# Tuning a nanobody against a Pseudomonas I78 family protein

The surface covered by the nanobody ran from the face of a helix, across a loop, to a neighbouring stretch of strand, with nonpolar side chains in the middle and charged ones at the edges. It belonged to a peptidase inhibitor I78 family protein from Pseudomonas, and the sequence used may represent one domain.

Target sequence: MREDGPAHVGPSNFNRKNTMTNEEVLRTLAHLVGTPYAPALKDTIRTLTGRTRVVGPNEMCTREYDVERIQIKAGADLLIQGFDFN

Starting nanobody (VHH, 117 residues): QVQLVESGGGLVQAGGSLRLSCAASGITLSNYIVAWYRQDPGKQRALVARIYLNGTTTYDDSVKGRFTISRDNAKNTVHLQMNSLKPEDTAVYYCNAEDYLYRLNYWGQGTQVTVSS

Modelled complex:
Amino acid sequence: MREDGPAHVGPSNFNRKNTMTNEEVLRTLAHLVGTPYAPALKDTIRTLTGRTRVVGPNEMCTREYDVERIQIKAGADLLIQGFDFN
Amino acid sequence: QVQLVESGGGLVQAGGSLRLSCAASGITLSNYIVAWYRQDPGKQRALVARIYLNGTTTYDDSVKGRFTISRDNAKNTVHLQMNSLKPEDTAVYYCNAEDYLYRLNYWGQGTQVTVSS
């Protein structure tokens, strides 16, 4: 399925809850790298990014691929190393 | 051109100390997650120490209390102070810089550390 077309008109009035690209999400969350993960961080990430699907580092998620779902990556020490989108 | 250059390796007796340096050009290390890895003969590279952008450090259990990673942002360098060295610390030590945003990794060519018993 191809992306549409040269005549595509984007929304002129965005909801202020911020439809962020994945790159913008990474920039918004960069300050969390090197800090400890705790479950309450998921709600903070939802608020900061407008993304509803956020998965912790040791949590099960559905098998489906979701380019907008934020996967939190942490080491065995639970320090945050980054974020994936899957 | 991005270049990481390690220095400070050499031969030292057990119980001695070495200070490794990683100097960067072409990137500003304060914007990178920087780590030291070591490679034992016949094995894969293993993480030794890491320093995050916020200054948080983490260490492999085998070196905790003996090794310290630090940044010198003014000189665009990262160091590994290695104290109480043991023969099992003998390895080639590599500096790694990772760009968090784009997941780009830069590696130095390594510096040999040899600890004699």
């Amino acid at each position: 399925m191809r992306e549409d077309g040269p005549a595509h008109v984007g929304p002129s009035n965005f909801n202020r809850k911020n439809t962020m690209t994945n790159e913008e999400v990474l920039r918004t969350l960069a300050h969390l790298v090197g800090t400890p993960y705790a479950p309450a961080l998921k709600d903070t990430i939802r608020t900061l990014t407008g993304r509803t699907r956020v998965v912790g580092p040791n949590e099960m998620c559905t098998r489906e691929y979701d380019v907008e779902r934020i996967q939190i990556k942490a080491g065995a020490d639970l320090l945050i190393q980054g974020f994936d989108f899957n | 051109q991005v270049q990481l250059v390690e220095s400070g390796g050499g031969l030292v007796q057990a119980g001695g100390s070495l200070r490794l340096s990683c100097a960067a050009s072409g990137i500003t290390l304060s914007n990178y997650i920087v780590a030291w890895y070591r490679q034992d003969p016949g094995k894969q590279r293993a993480l030794v120490a890491r320093i995050y952008l916020n200054g948080t450090t983490t260490y492999d259990d085998s070196v905790k209390g003996r090794f310290t990673i630090s940044r010198d942002n003014a000189k665009n360098t990262v160091h590994l102070q290695m104290n109480s060295l043991k023969p099992e610390d003998t390895a080639v030590y590599y500096c790694n810089a990772e760009d968090y945003l784009y997941r780009l990794n830069y590696w130095g060519q390594g510096t040999q550390v040899t600890v004699s018993s």

Residues are numbered sequentially along each chain, not by an antibody scheme. All structures were computed, and every verdict of better or poorer came from a prediction, not from a measured affinity.

At the start, Ile33 in the nanobody's CDR1 rested on target Val33. In CDR2, Tyr52 lay against the target's Val33, Gly34, Leu79 and Gln81, while Asn54 and Thr56 met its Gly34 and Thr58 reached its Asp77. In CDR3, Tyr100, Leu101 and Tyr102 covered the target helix from Glu23 to Ala30, and Arg103 engaged the target's Phe83 and Asp84.

A script chose the mutations, all of them in the nanobody. Each design was made from the best one so far, the incumbent, and compared with it.

## CDR2 along the target's loops

Thr56Asn/Thr58Ser gave a better predicted binder and became the incumbent. Asn56 kept the hydrogen bond that threonine had made to the backbone of target Gly34. Ser58 gave up the hydrogen bond to target Asp77 and only grazed that residue and Leu79. The Asp77 bond was evidently dispensable, but the contacts did not explain the gain, and neither mutation could be credited alone.

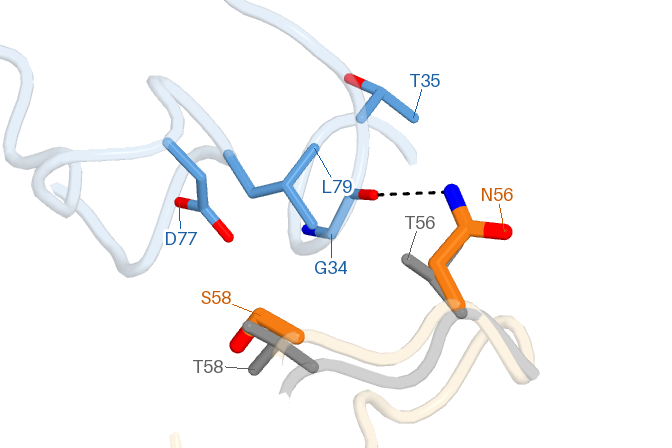
Thr56Asn/Thr58Ser beside target Gly34, Thr35, Asp77 and Leu79, with old side chains in gray, new ones in orange and target residues in blue. Each close-up shows one of several predicted models, with close polar atoms joined by dashes; the text follows the consensus of the predictions, so the two can differ.

Tyr52Glu/Asn56Thr was predicted to impair binding severely, and no reliable pose emerged. Threonine had already bonded to target Gly34 from position 56, so suspicion fell on Glu52. It replaced a ring lying on the target's Val33, Gly34, Leu79 and Gln81 with a charge that would be costly to bury there.

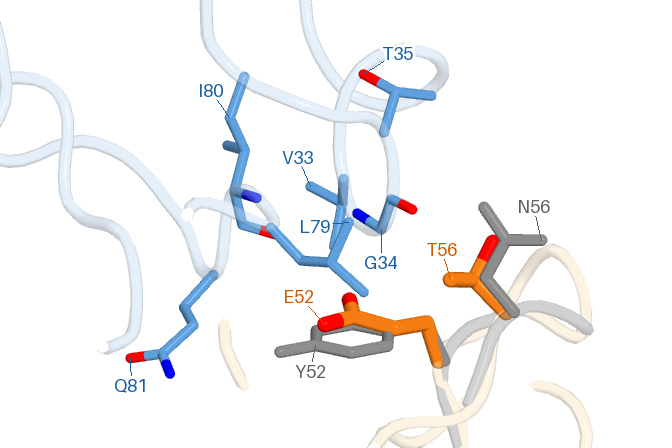
Tyr52Glu/Asn56Thr overlaid on the incumbent's pose, near target Val33, Gly34, Leu79 and Gln81.

## CDR3 and the loops beside it

With Ile33Leu/Arg103Lys, predicted affinity rose, and both mutations were carried forward. Leu33 rested on target Val33 as isoleucine had. Arg103 had formed a salt bridge with target Asp84, whereas Lys103 hydrogen-bonded to the backbone of target Phe83. Both changes preserved the side chain's character and may have refined the fit, though their contributions could not be separated.

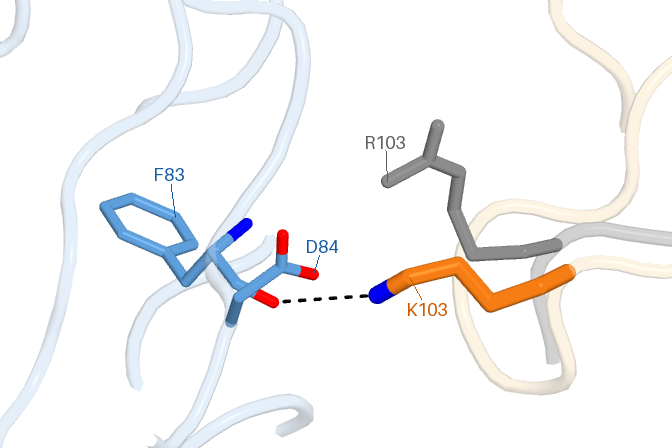
Arg103Lys beside target Phe83 and Asp84.

Leu53Pro/Leu101Ile left computed binding about the same, so the incumbent stayed. Pro53 in CDR2 settled against target Val33, where leucine had made no lasting contact, and Ile101 covered the target's Leu26 and Arg27 just as leucine had. The nanobody's Tyr52 also gained a hydrogen bond to target Gln81. Added contacts did not necessarily add predicted affinity.

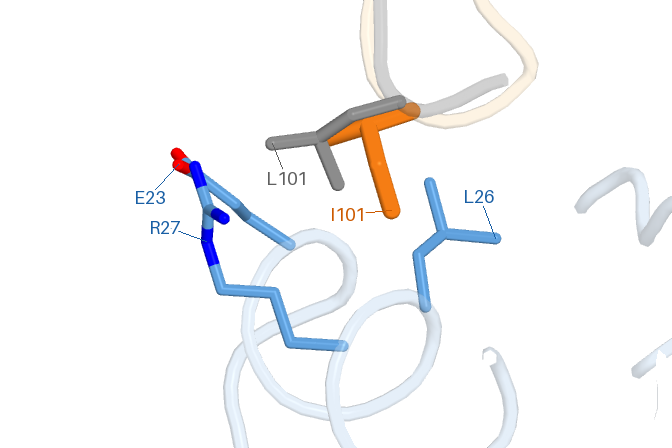
Leu101Ile beside target Glu23, Leu26 and Arg27.

Computed binding went down sharply with Tyr100Arg/Lys103Gln, and the complex could not be modelled with confidence. Tyr100 had bonded to the backbone of target Leu26 and lain against the target's Leu26, Ala30, Val33, Gly82 and Phe83, a largely nonpolar bed that probably suited arginine poorly. Gln103 also removed the positive group that had bonded to the target's Phe83 backbone, near its Asp84.

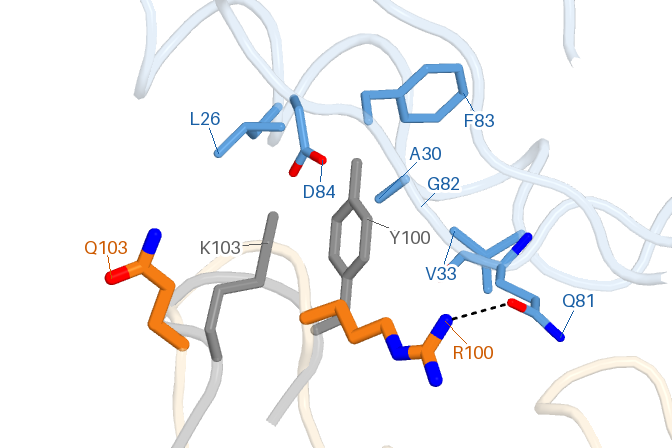
Tyr100Arg/Lys103Gln with target Leu26, Ala30, Val33, Phe83 and Asp84.

## The borders of the site

Asn56Arg/Ser58Lys was a far poorer predicted binder, with no dependable placement on the target. Asn56 had bonded to the backbone of target Gly34, and Ser58 had brushed the target's Asp77 and Leu79. A nearby aspartate might seem to invite positive charge, but these long side chains may not have fitted where short, neutral ones had.

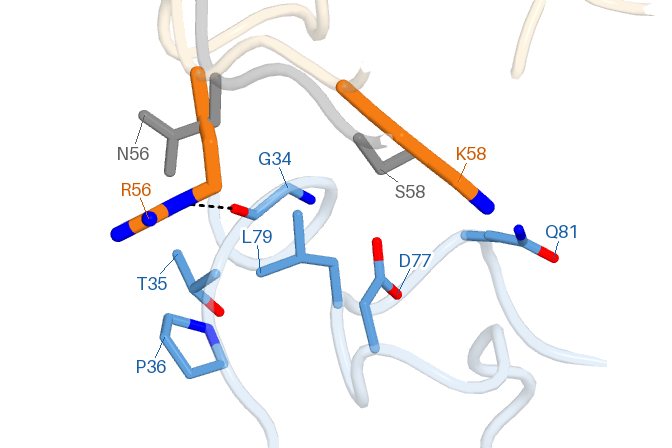
Asn56Arg/Ser58Lys near target Gly34, Thr35, Asp77 and Leu79.

For Tyr102His/Lys103Val, predicted affinity fell steeply and the pose became uncertain. Tyr102 had hydrogen-bonded to the target's Glu23 and Arg27, which the shorter histidine might not reach. Valine had no side-chain donor to replace the bond from Lys103 to the backbone of target Phe83. Either loss could have loosened CDR3.

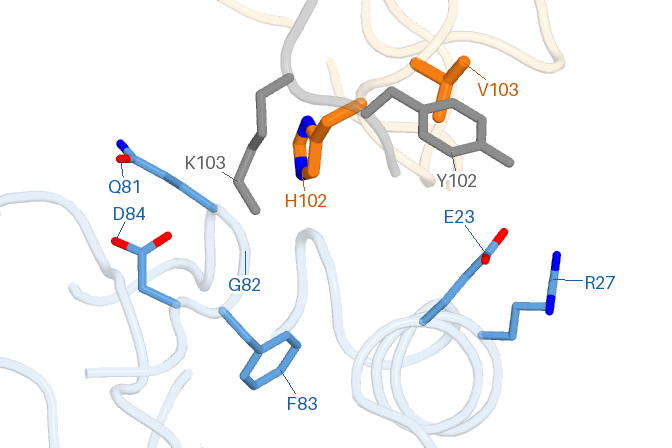
Tyr102His/Lys103Val with target Glu23, Arg27, Phe83 and Asp84.

Tyr100Arg/Leu101Phe was predicted to impair binding greatly and yielded no trustworthy pose. Arginine again replaced the ring lying between the target's helix and strand, while phenylalanine brought extra bulk to where Leu101 had met target Leu26 and Arg27. A second large drop with Arg100 strengthened the case against it, although it never appeared alone.

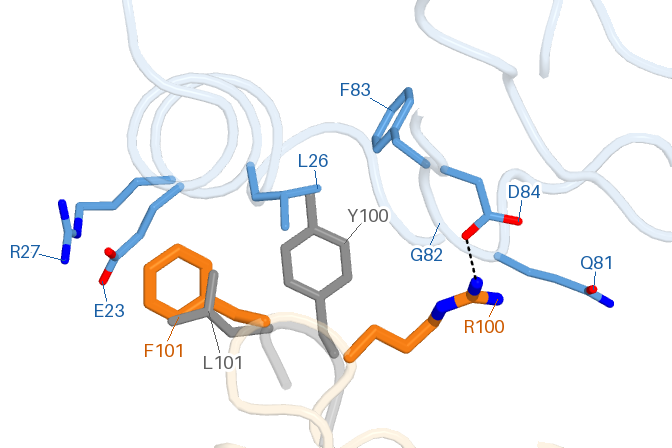
Tyr100Arg/Leu101Phe with target Leu26, Arg27, Gly82 and Phe83.

## The rings around target Val33

Computed binding went up with Tyr52Phe/Leu53Pro/Tyr100Phe/Leu101Ile, which became the incumbent. Phe52 kept tyrosine's packing on the target's Val33, Gly34, Leu79 and Gln81. Phe100 lost the hydrogen bond to target Leu26 and sat on a smaller patch, target Ala30 and Val33. Pro53 now skimmed target Val33, and Ile101 retained the contacts with target Leu26 and Arg27.

Because Leu53Pro/Leu101Ile had made no clear difference on the same background, the gain pointed to one or both phenylalanines, at least in this combination. Removing a hydroxyl can make a ring cheaper to bury, which may have outweighed the lost hydrogen bond.

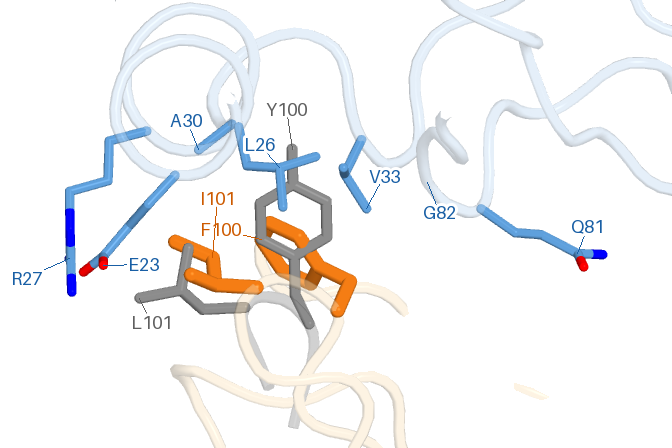
Tyr100Phe/Leu101Ile against target Leu26, Arg27, Ala30 and Val33.

Phe52Tyr/Asn54Tyr/Asn56Thr/Ile101Phe made a much poorer predicted binder whose position could not be settled. Tyr52 and Thr56 had both been accommodated earlier, making the other mutations likelier causes. Asn54 had by now been both touching target Gly34 and bonding to its backbone, a close approach that tyrosine might not reproduce. Phe101 may also have crowded the target's Leu26 and Arg27.

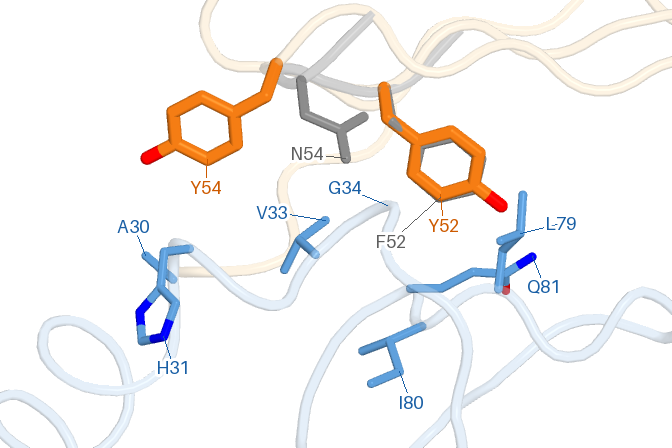
Phe52Tyr/Asn54Tyr near target Val33, Gly34, Leu79 and Gln81.

Predicted affinity fell a long way with Leu33Val/Phe100Tyr. The nanobody's Leu33 had been packing on target Gln81 in the incumbent, but the shorter valine only grazed target Val33. Tyr100 left phenylalanine's seat on target Ala30 and Val33 and made just glancing contact with target Leu26 and Gln81. Tyrosine had packed well here earlier, so its fit seemed to depend on the surrounding residues.

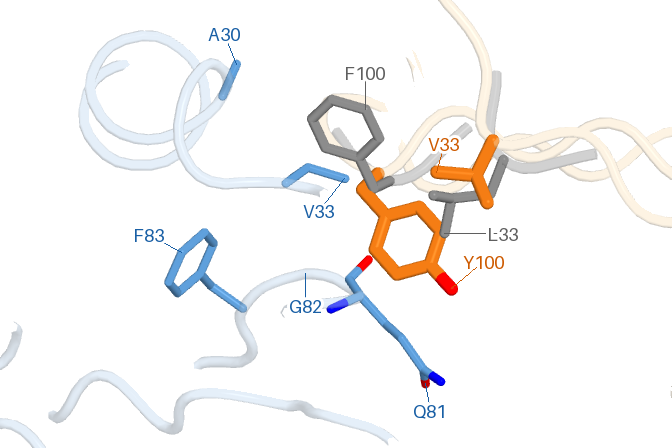
Phe100Tyr/Leu33Val with target Ala30, Val33, Gln81 and Phe83.

## CDR1 and CDR2 between loop and strand

Leu33Asp/Asn54Lys/Ser58Thr/Tyr102Lys sent computed binding far down, leaving no credible pose. Thr58 merely restored a starting residue, but the other mutations each put a charge at an established contact: Leu33 on target Gln81, Asn54 on target Gly34, and Tyr102 on target Glu23 and Arg27. Lys102 might pair with the glutamate, yet would also face the arginine. No single cause could be picked out.

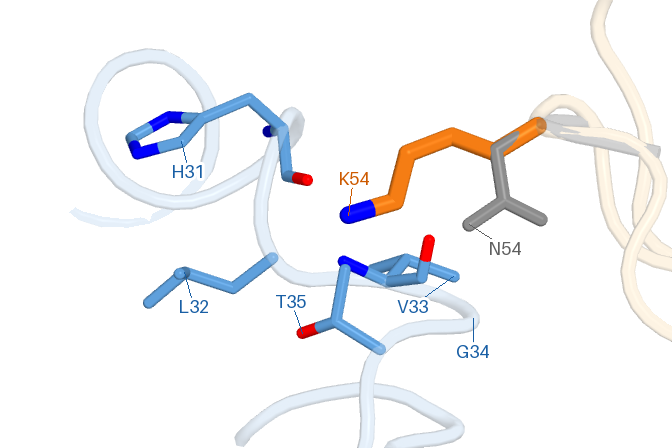
Asn54Lys overlaid on the incumbent's pose, beside target Leu32, Val33, Gly34 and Thr35.

Leu33Phe/Phe52Arg was a far poorer predicted binder and could not be placed reliably. Arg52 exchanged the ring on the target's Val33, Gly34, Leu79 and Gln81 for a flexible, charged chain. Both charges had now accompanied large losses at this position, consistent with a preference for nonpolar packing. Phe33 may also have been too large for leucine's place against target Gln81.

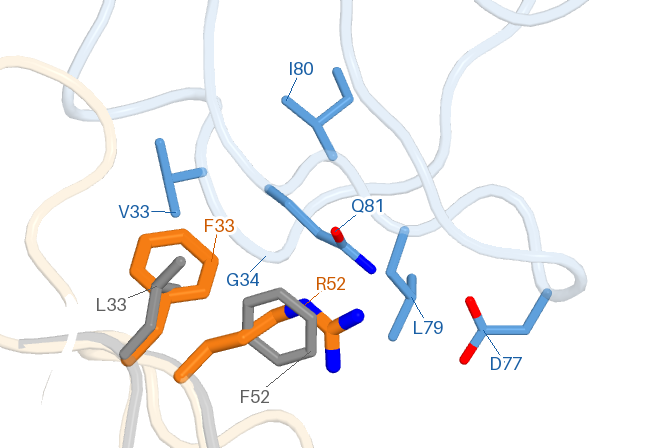
Phe52Arg/Leu33Phe overlaid on the incumbent's pose, with target Val33, Gly34, Leu79 and Gln81.

Phe52His/Asn54Asp/Thr57Pro/Phe100Trp was predicted to impair binding heavily, and the model offered no firm pose. His52 made one central ring smaller and more polar, while Trp100 enlarged the other, which had sat on target Ala30 and Val33. Asp54 lacked the amide donor that had probably served the bond to target Gly34. Thr57 had scarcely met target Leu79, but proline could have bent CDR2. Any of these might have contributed.

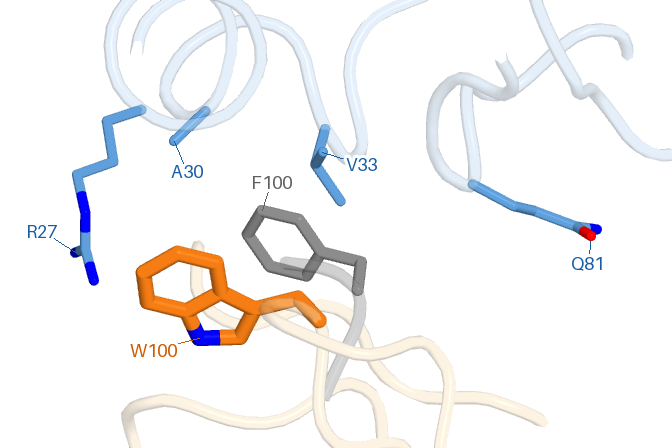
Phe100Trp overlaid on the incumbent's pose, near target Arg27, Ala30, Val33 and Gln81.

## The helix face and the adjoining patch

With Arg50Glu/Ile101Val, computed binding went down markedly. Glu50, in CDR2, gained a hydrogen bond to target Gln81, which arginine had only brushed. However, Val101 kept only Leu26 of isoleucine's target partners, losing Arg27, and the nanobody's Tyr102 lost its hydrogen bond to that same arginine. A looser hold on the helix was a plausible cause, though the charge reversal could also have mattered.

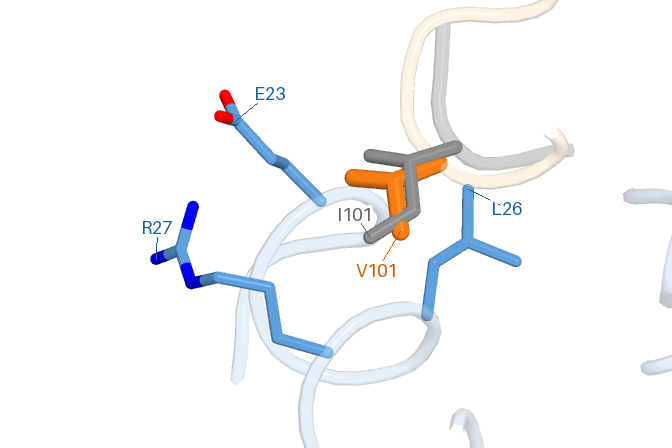
Ile101Val beside target Glu23, Leu26 and Arg27.

Leu33Val/Asn54Gly lowered predicted affinity substantially. Valine once more traded leucine's packing on target Gln81 for a faint touch on target Val33. Gly54 made no persistent contact, so both the packing and the hydrogen bond from Asn54 to target Gly34 disappeared. Trimming these side chains appeared to leave the nanobody short of the surface.

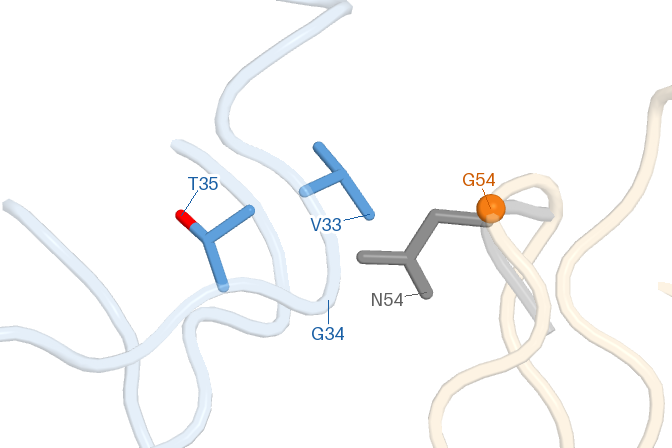
Asn54Gly beside target Val33, Gly34 and Thr35.

Asn56Asp/Phe100Val produced a much poorer predicted binder, with no convincing pose. Asparagine and threonine, which had each bonded to the backbone of target Gly34, can both donate a hydrogen bond, whereas aspartate normally cannot. Val100 was nonpolar but probably too small to cover target Ala30 and Val33 as phenylalanine had.

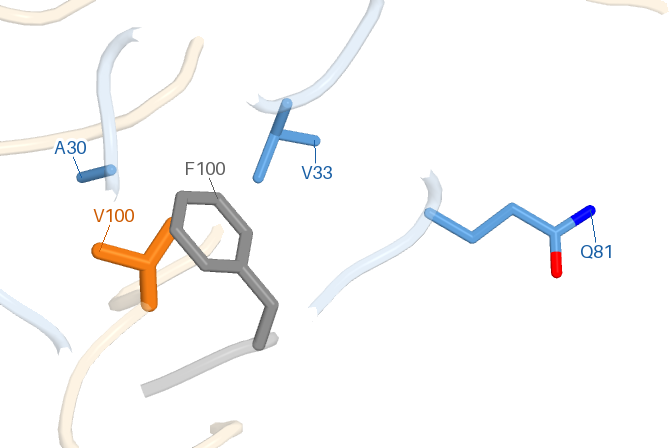
Phe100Val near target Ala30, Val33 and Gln81.

Predicted affinity also dropped steeply with Phe52Val/Ile101Ser, and the binding arrangement was unresolved. Valine could hardly span the ring's footprint from target Val33 to Leu79 and Gln81, and the small, polar serine offered little to replace isoleucine on target Leu26 and Arg27. The pair likely removed nonpolar packing from both parts of the site.

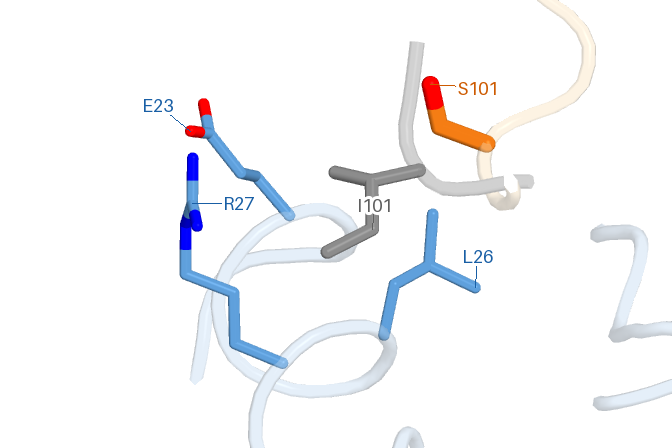
Ile101Ser overlaid on the incumbent's pose, beside target Glu23, Leu26 and Arg27.

## The assembled interface

The best design overall carried Ile33Leu/Tyr52Phe/Leu53Pro/Thr56Asn/Thr58Ser/Tyr100Phe/Leu101Ile/Arg103Lys. It was a far better predicted binder than the starting nanobody, and its interface was modelled with confidence.

Final nanobody: QVQLVESGGGLVQAGGSLRLSCAASGITLSNYLVAWYRQDPGKQRALVARIFPNGNTSYDDSVKGRFTISRDNAKNTVHLQMNSLKPEDTAVYYCNAEDFIYKLNYWGQGTQVTVSS

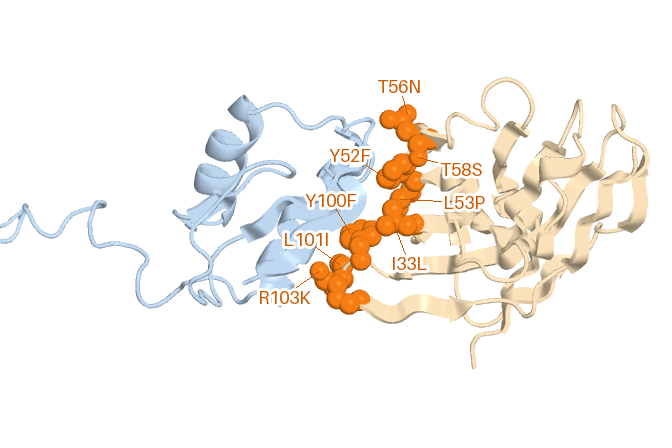
The whole final complex, with the target in pale blue, the nanobody in pale orange and side chains that differ from the start as orange spheres.

## What this target wants from a binder

The predictions favored uncharged rings on the patch around target Val33: the nanobody's Phe52 reaching across to target Gly34, Leu79 and Gln81, and its Phe100 lying on target Ala30 and Val33. Beside them, they favored mid-sized aliphatic side chains, with Leu33 against target Gln81 and isoleucine or leucine at 101 against target Leu26 and Arg27.

Around that packing, the preferred residues were polar. The nanobody's Asn54 and Asn56 bonded to the backbone of target Gly34, and its Tyr102 to target Glu23 and Arg27. Its Lys103 bonded to the backbone of target Phe83 and, in the final model, formed a salt bridge with target Asp84. A hydrogen bond from position 58 to target Asp77 was not required.

The predictions disfavored designs that put charge at 52, 54, 56 or 100, shrank 33, 52, 100 or 101 to valine, placed phenylalanine at 33 or 101, or replaced Tyr102 or the positive charge at 103. Since mutations always came in groups, these cautions were inferences about individual positions. Overall, the predictions rewarded modest changes that kept each contacting side chain close to its original size and chemistry.